User: The target is a NIPSNAP domain-containing protein from Chloroflexota.

Target sequence: MIVERLVFTAKFGQGDTVVTAFKEWQERFNARFGLSARLLVDVTGPMFTVVVENEYRDMAHMAEVGARERAFFAEPEFQQWFARWSNAVEQGARELYEVVA

Starting nanobody, numbered sequentially: QVQLVESGGGLVQAGGSLRLSCAASGRTSIIQATGWFRQAPGKEREFVAAIAKRSGSTYYADSVKGRFTISRDNAKNTVYLQMNSLKPEDTAVYYCAAEKIDLGYLDSEGLYHYWGQGTQVTVSS

Co-folded model of the target and the binder:
Amino acid sequence: MIVERLVFTAKFGQGDTVVTAFKEWQERFNARFGLSARLLVDVTGPMFTVVVENEYRDMAHMAEVGARERAFFAEPEFQQWFARWSNAVEQGARELYEVVA
Amino acid sequence: QVQLVESGGGLVQAGGSLRLSCAASGRTSIIQATGWFRQAPGKEREFVAAIAKRSGSTYYADSVKGRFTISRDNAKNTVYLQMNSLKPEDTAVYYCAAEKIDLGYLDSEGLYHYWGQGTQVTVSS
Repeated sequence: MIVERLVFTAKFGQGDTVVTAFKEWQERFNARFGLSARLLVDVTGPMFTVVVENEYRDMAHMAEVGARERAFFAEPEFQQWFARWSNAVEQGARELYEVVA
Repeated sequence: QVQLVESGGGLVQAGGSLRLSCAASGRTSIIQATGWFRQAPGKEREFVAAIAKRSGSTYYADSVKGRFTISRDNAKNTVYLQMNSLKPEDTAVYYCAAEKIDLGYLDSEGLYHYWGQGTQVTVSS
């Protein structure tokens, strides 16, 4: 089991913009990829943190989904969605974890 | 924000080598990945190579794998593209790009936020 965590630092006061965008992603796009994300925000720690967690069976499953996502990245629908929130983010990165217990 | 300046382009004979540099300035701490893209006349811009900040992992287009090497000097905020065994089909304007949001798709130009103005590489036969 692989856990993917997309960890974003939103610009001051822009956390809701990022959360709203990923709720939309869940509703419109995740069925296409067979994913169900968990959305987390900070309670303590760095303010304006948004985390999107996905689970994959293994690295091969993640690679298969990734290939389908790459094809979608060229589509206007994705670019429009990405443009709505990416400017509200200071930075973000993907973290991968293996479930060991 | 972030400014990127490419250097090291020029004219070279086939089989030769060039080293491109991408110097970053401004708020460089937000950069999560740096990539190189190229555009030949009349063609769409294509991915060449990228390096991720956190993992240090490198990625290459199939057409350059084994000939090009991407590397990073953190002290200088500079990313390099060492281009060996150059071919006429490598002739293009080479662009440096930086990503503040690393989603793990470093070959997708639409995810890059900052772009340099490009440097010309010409490989003569």

Model: All structures and binding effects here come from prediction, not laboratory measurement.

User: In the nanobody's CDR3, D102 touches the target's A93 and pairs backbone to backbone with G92 and R94. What does D102M do?

Model: It is expected to hurt badly, and no reliable pose emerges. Methionine has the same backbone groups, so aspartate's side chain may help shape the loop for strand pairing.

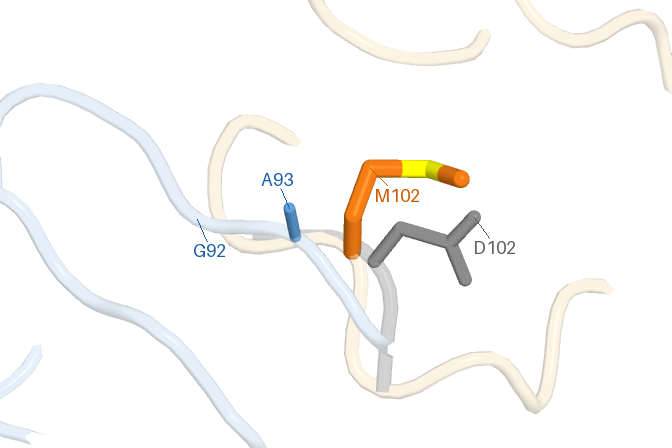
D102M (old side chain gray, new orange) beside target G92 and A93 (blue). These views use one predicted model apiece and draw its polar contacts as dashes; the text follows the consensus of the predictions, so the two can differ.

User: What about R27L, D102P and L111I? R27 in CDR1 forms a salt bridge with target E90, and L111 in CDR3 rests on target F73, F78 and F82.

Model: Predicted binding is sharply reduced, without a dependable pose. Proline lacks the backbone NH used in strand pairing, a plausible cause, though the other mutations may contribute.

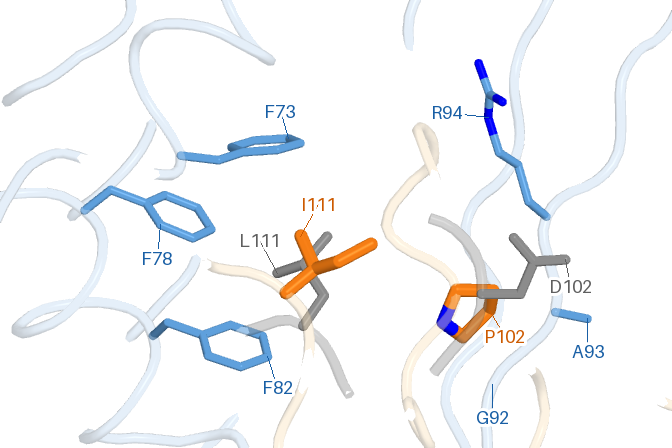
D102P and L111I near target F73, F78, F82 and G92 to R94.

User: And R54A, I101K and Y105H? R54 in CDR2 bridges to target E95, I101 contacts target F8, W85, S86 and V89, and Y105 lies along the target helix at G66, E69, R70 and F73.

Model: Together they are expected to hurt, and the placement is uncertain. Putting lysine's charge into a largely hydrophobic patch is one likely cost.

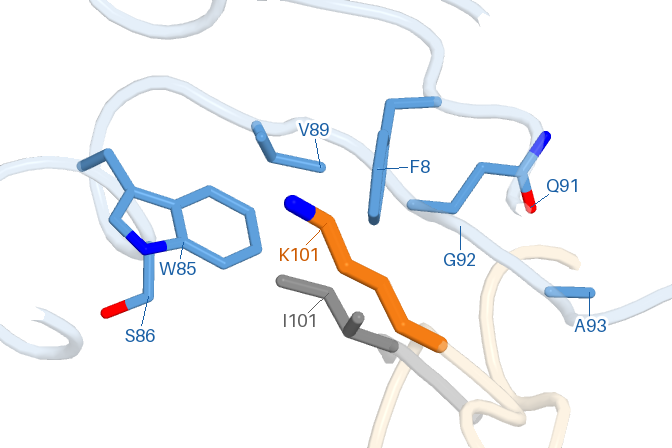
I101K overlaid on the parent's pose, near target F8, W85, S86 and V89.

User: K100 hydrogen-bonds to the target backbone at S86, V89 and G92, close to the like-charged K11. How does K100H fare with I101A and D102R?

Model: Predicted binding falls steeply, with no convincing pose. Changing these neighbors together probably disrupts both hydrophobic packing and strand pairing.

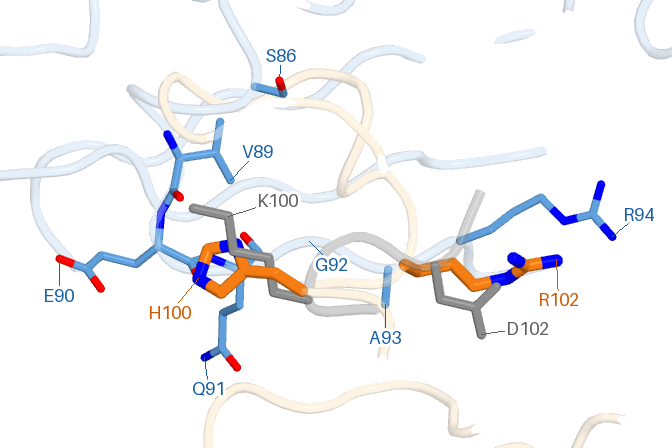
K100H and D102R overlaid on the parent's pose, near target S86 and V89 to R94.

User: D107 in CDR3 forms a salt bridge with target R70. What happens with D107E?

Model: Predicted binding is improved, and this mutant becomes the parent. The bridge persists, while the nanobody's Q32 gains target G92 and A93, and I101 trades target F8 for F82. Glutamate's longer reach may let the loop settle more comfortably.

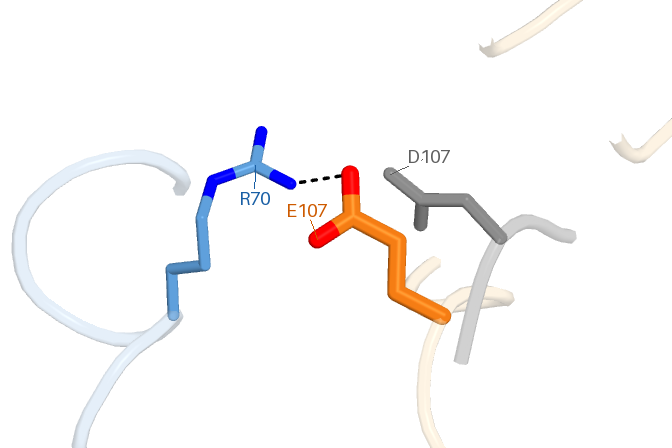
D107E beside target R70.

User: Now I101V, L103T and L111F? The old residues all touch target F82, and L103 also meets F8 and W85.

Model: They are expected to hurt severely, leaving no trustworthy pose. Valine and threonine may underfill the aromatic patch while phenylalanine crowds it.

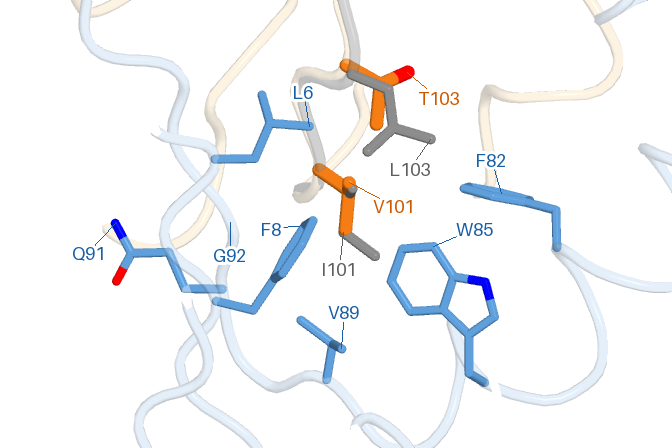
I101V and L103T near target L6, F8, F82 and W85.

User: How about I30P, R54Y and L111V? I30 in CDR1 grazes target E90 and Q91, R54 bridges to E95, and L111 contacts F78 and F82.

Model: Predicted binding is reduced. P30 remains peripheral, Y54 touches target E95 without a salt bridge, and V111 keeps F78 but loses F82. Either loss could be responsible.

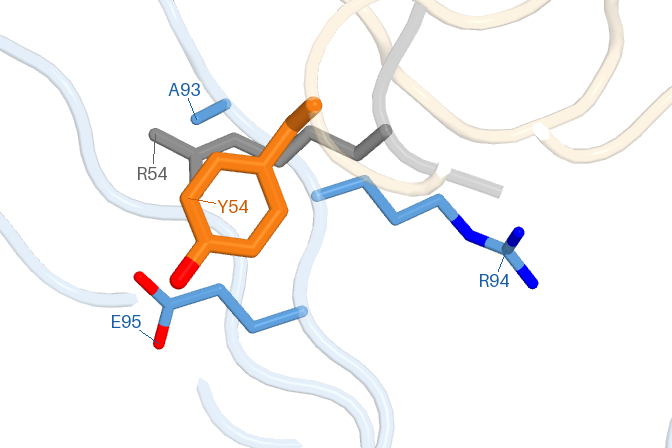
R54Y beside target A93, R94 and E95.

User: What if R27Y, L103M and L111Y replace the bridge to target E90 and both leucines on the aromatic patch?

Model: The combination is expected to hurt. Y27 loses steady contact, although M103 reaches further, to target L6, F22 and W81, and Y111 hydrogen-bonds to the backbone of target F73. The contacts offer no clear explanation; the larger side chains may fit with strain.

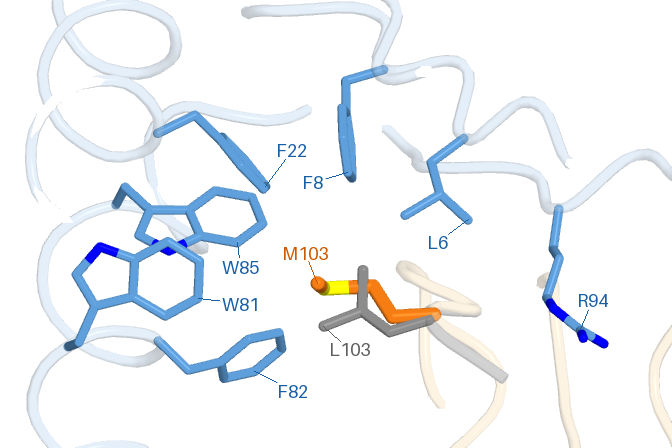
L103M among target L6, F8, F22, W81, F82 and W85.

User: E99, early in CDR3, only brushes target F82, and Y105 now rests on R70 and F73. What about E99M with Y105H?

Model: This pair is expected to help and is carried forward. M99 makes no lasting contact, but H105 lies against target G66, E69, R70 and F73 and hydrogen-bonds to E69. The nanobody's L103 and L111 also gain F73. The smaller ring may suit this helix, though E99M could matter too.

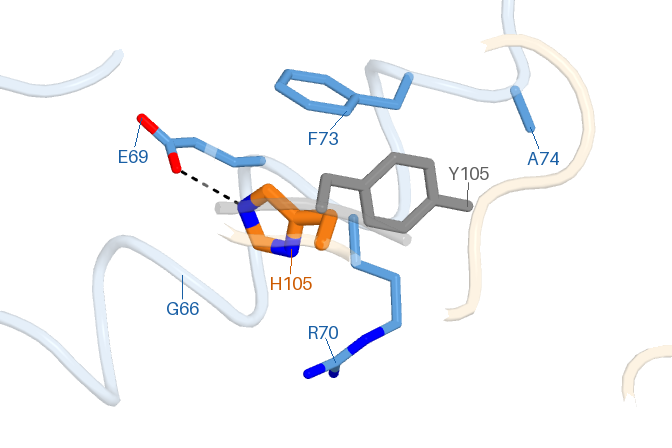
Y105H against target G66, E69, R70 and F73.

User: And R27N, G110W and H113N? R27 bridges to target E90, while in CDR3, G110 skims Q79 and F82 and H113 leans on F82.

Model: Predicted binding is essentially unchanged, so the parent stays. Neither asparagine holds on to the target. W110 covers target F73, F78, Q79 and F82, but the nanobody's L111 loses F73 and F78, so gains and losses may cancel.

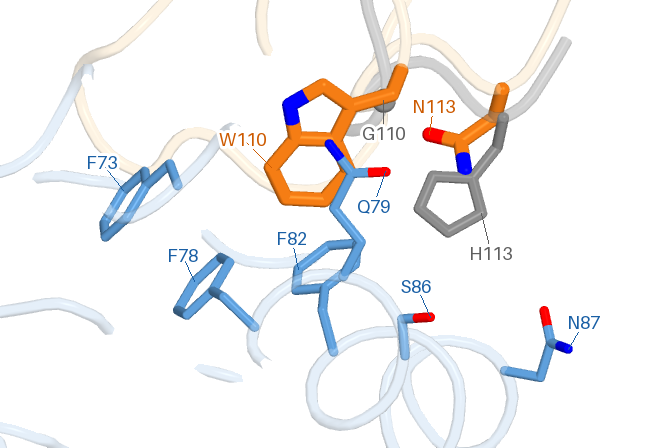
G110W and H113N near target F73, F78, Q79, F82 and S86.

User: What do R54I, D102S and S108R do? R54 now touches target A93, D102 pairs with G92 and touches R94, and S108 in CDR3 grazes F73.

Model: They reduce predicted binding. S102 keeps the backbone pairing but loses target R94, while I54 and R108 make only glancing contact. Removing an acid near target R94 and adding a base near R70 may both be unfavorable.

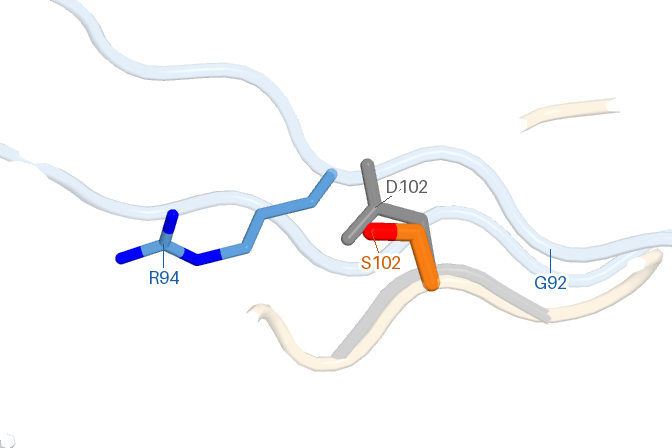
D102S beside target G92 and R94.

User: How do A52L, S108F and G110N fare? A52 in CDR2 has no stable target contact, and the other two only skim the target's helices.

Model: Predicted binding is improved, making this the new parent. F108 settles on target R70, F73 and A74, N110 meets Q79, and L52 stays off the interface. Extra helix coverage is the likely benefit, though no mutation is tested alone.

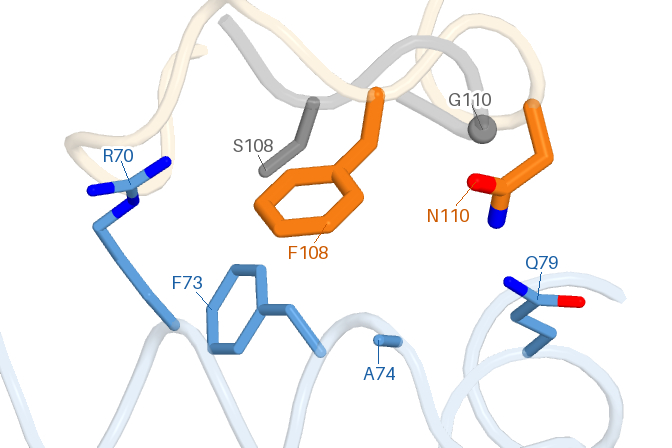
S108F and G110N against target R70, F73, A74 and Q79.

User: H113 touches target F82 and hydrogen-bonds to S86. What about H113P?

Model: It is expected to make little difference, and the parent is kept. Proline gives up both contacts, suggesting that they are dispensable.

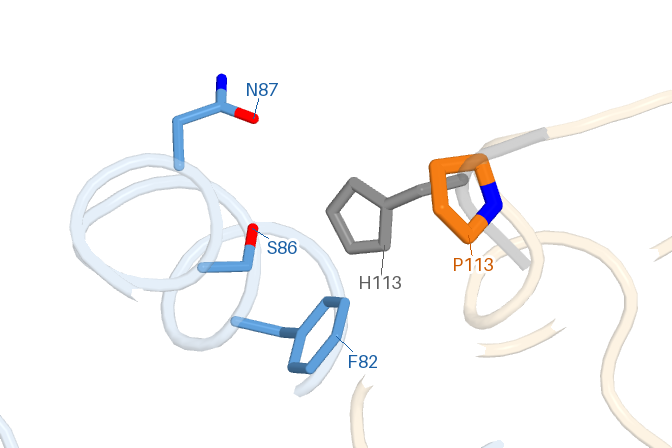
H113P near target F82, S86 and N87.

User: And I101W, D102E and H105Y? I101 sits among target F8, F82, W85, S86 and V89, D102 pairs with G92, and H105 bonds to E69.

Model: A large loss of binding is predicted, with no reliable pose. Earlier parents accommodate Y105, so suspicion falls on tryptophan's bulk or the longer acid.

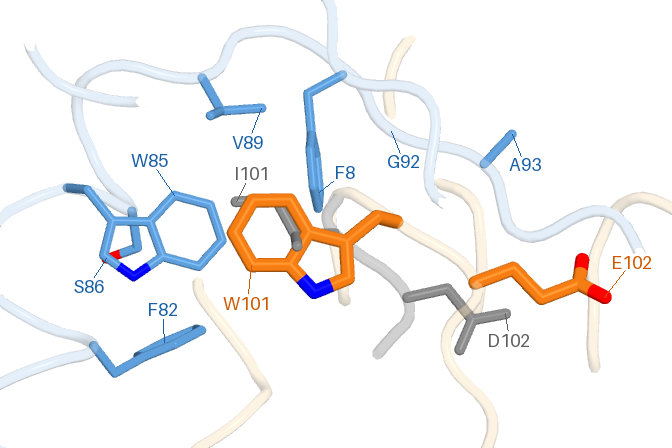
I101W and D102E near target F8, F82, W85, G92 and A93.

User: L103 contacts target F8, F73 and F82, and its neighbor G104 grazes R94. What happens with L103Y and G104W?

Model: They are expected to hurt greatly, and the docking becomes uncertain. The rings probably lack room, and the loop may need glycine's flexibility.

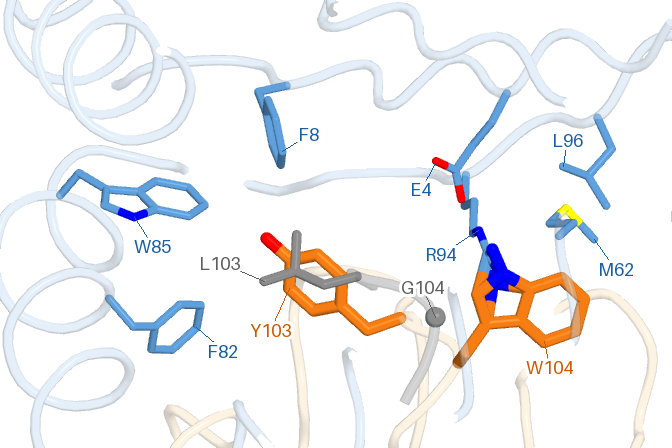
L103Y and G104W near target F8, F82, W85 and R94.

User: What about S29D, Q32K and D102L? In CDR1, S29 brushes target Q91, while Q32 hydrogen-bonds to it and touches G92 and A93. D102 pairs with the same strand.

Model: Predicted binding is far weaker, without a credible pose. Losing D102 could suffice, as D102M suggests, so the CDR1 mutations are hard to judge.

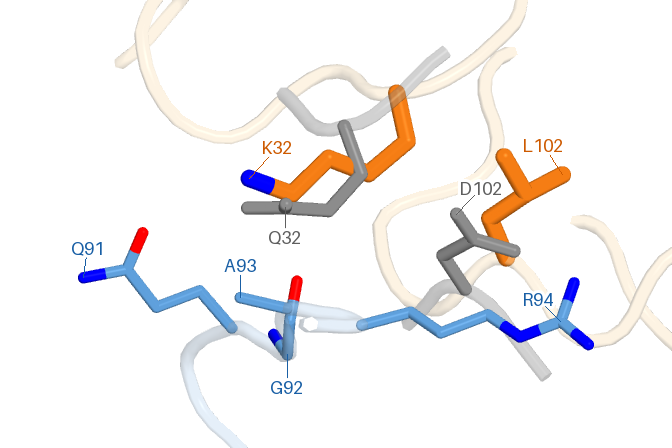
Q32K and D102L along target Q91 to R94.

User: How do K100R, I101V and L111M fare? K100 bonds to the target backbone at S86, V89 and G92, I101 fills the patch around F8 and V89, and L111 covers F73, F78 and F82.

Model: They are expected to hurt. R100 gains a hydrogen bond to target N87, but both it and V101 lose V89, and M111 loses F73. Even these conservative swaps seem to loosen the fit.

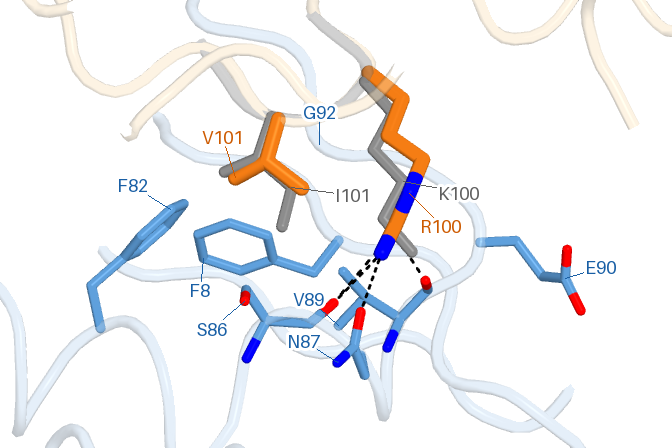
K100R and I101V near target F8, F82, S86, N87, V89 and G92.

User: Which design is best overall, and what does this target want?

Model: The best carries A52L, E99M, Y105H, D107E, S108F and G110N. Its modelled interface is confident, and its predicted binding is far better than the starting nanobody's.

Final sequence: QVQLVESGGGLVQAGGSLRLSCAASGRTSIIQATGWFRQAPGKEREFVAAILKRSGSTYYADSVKGRFTISRDNAKNTVYLQMNSLKPEDTAVYYCAAMKIDLGHLEFENLYHYWGQGTQVTVSS

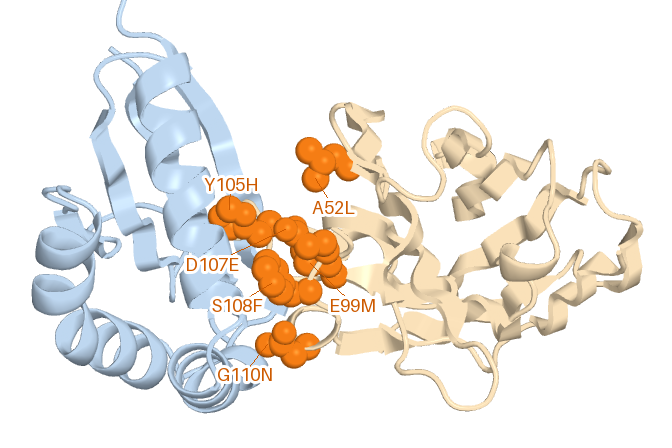
The final complex, with the target pale blue, the nanobody pale orange and mutated side chains as orange spheres.

The predictions favor a CDR3 that pairs with the target's strand at G92 through K100 and D102, supported by Q32 at target Q91. Medium-sized aliphatic side chains, I101, L103 and L111, suit the target's aromatic patch of F8, F73, F78, F82 and W85.

Along the target's helices, they favor glutamate at nanobody position 107 for R70, the only improvement isolated by a single mutation. Histidine at 105 for E69, phenylalanine at 108 over R70 to A74, and asparagine at 110 by Q79 are favored in combinations. Position 113 appears tolerant.

They argue against replacing D102, putting charge or bulk at 101, resizing the leucines at 103 and 111, or crowding G104, although most of that evidence comes from combined mutations.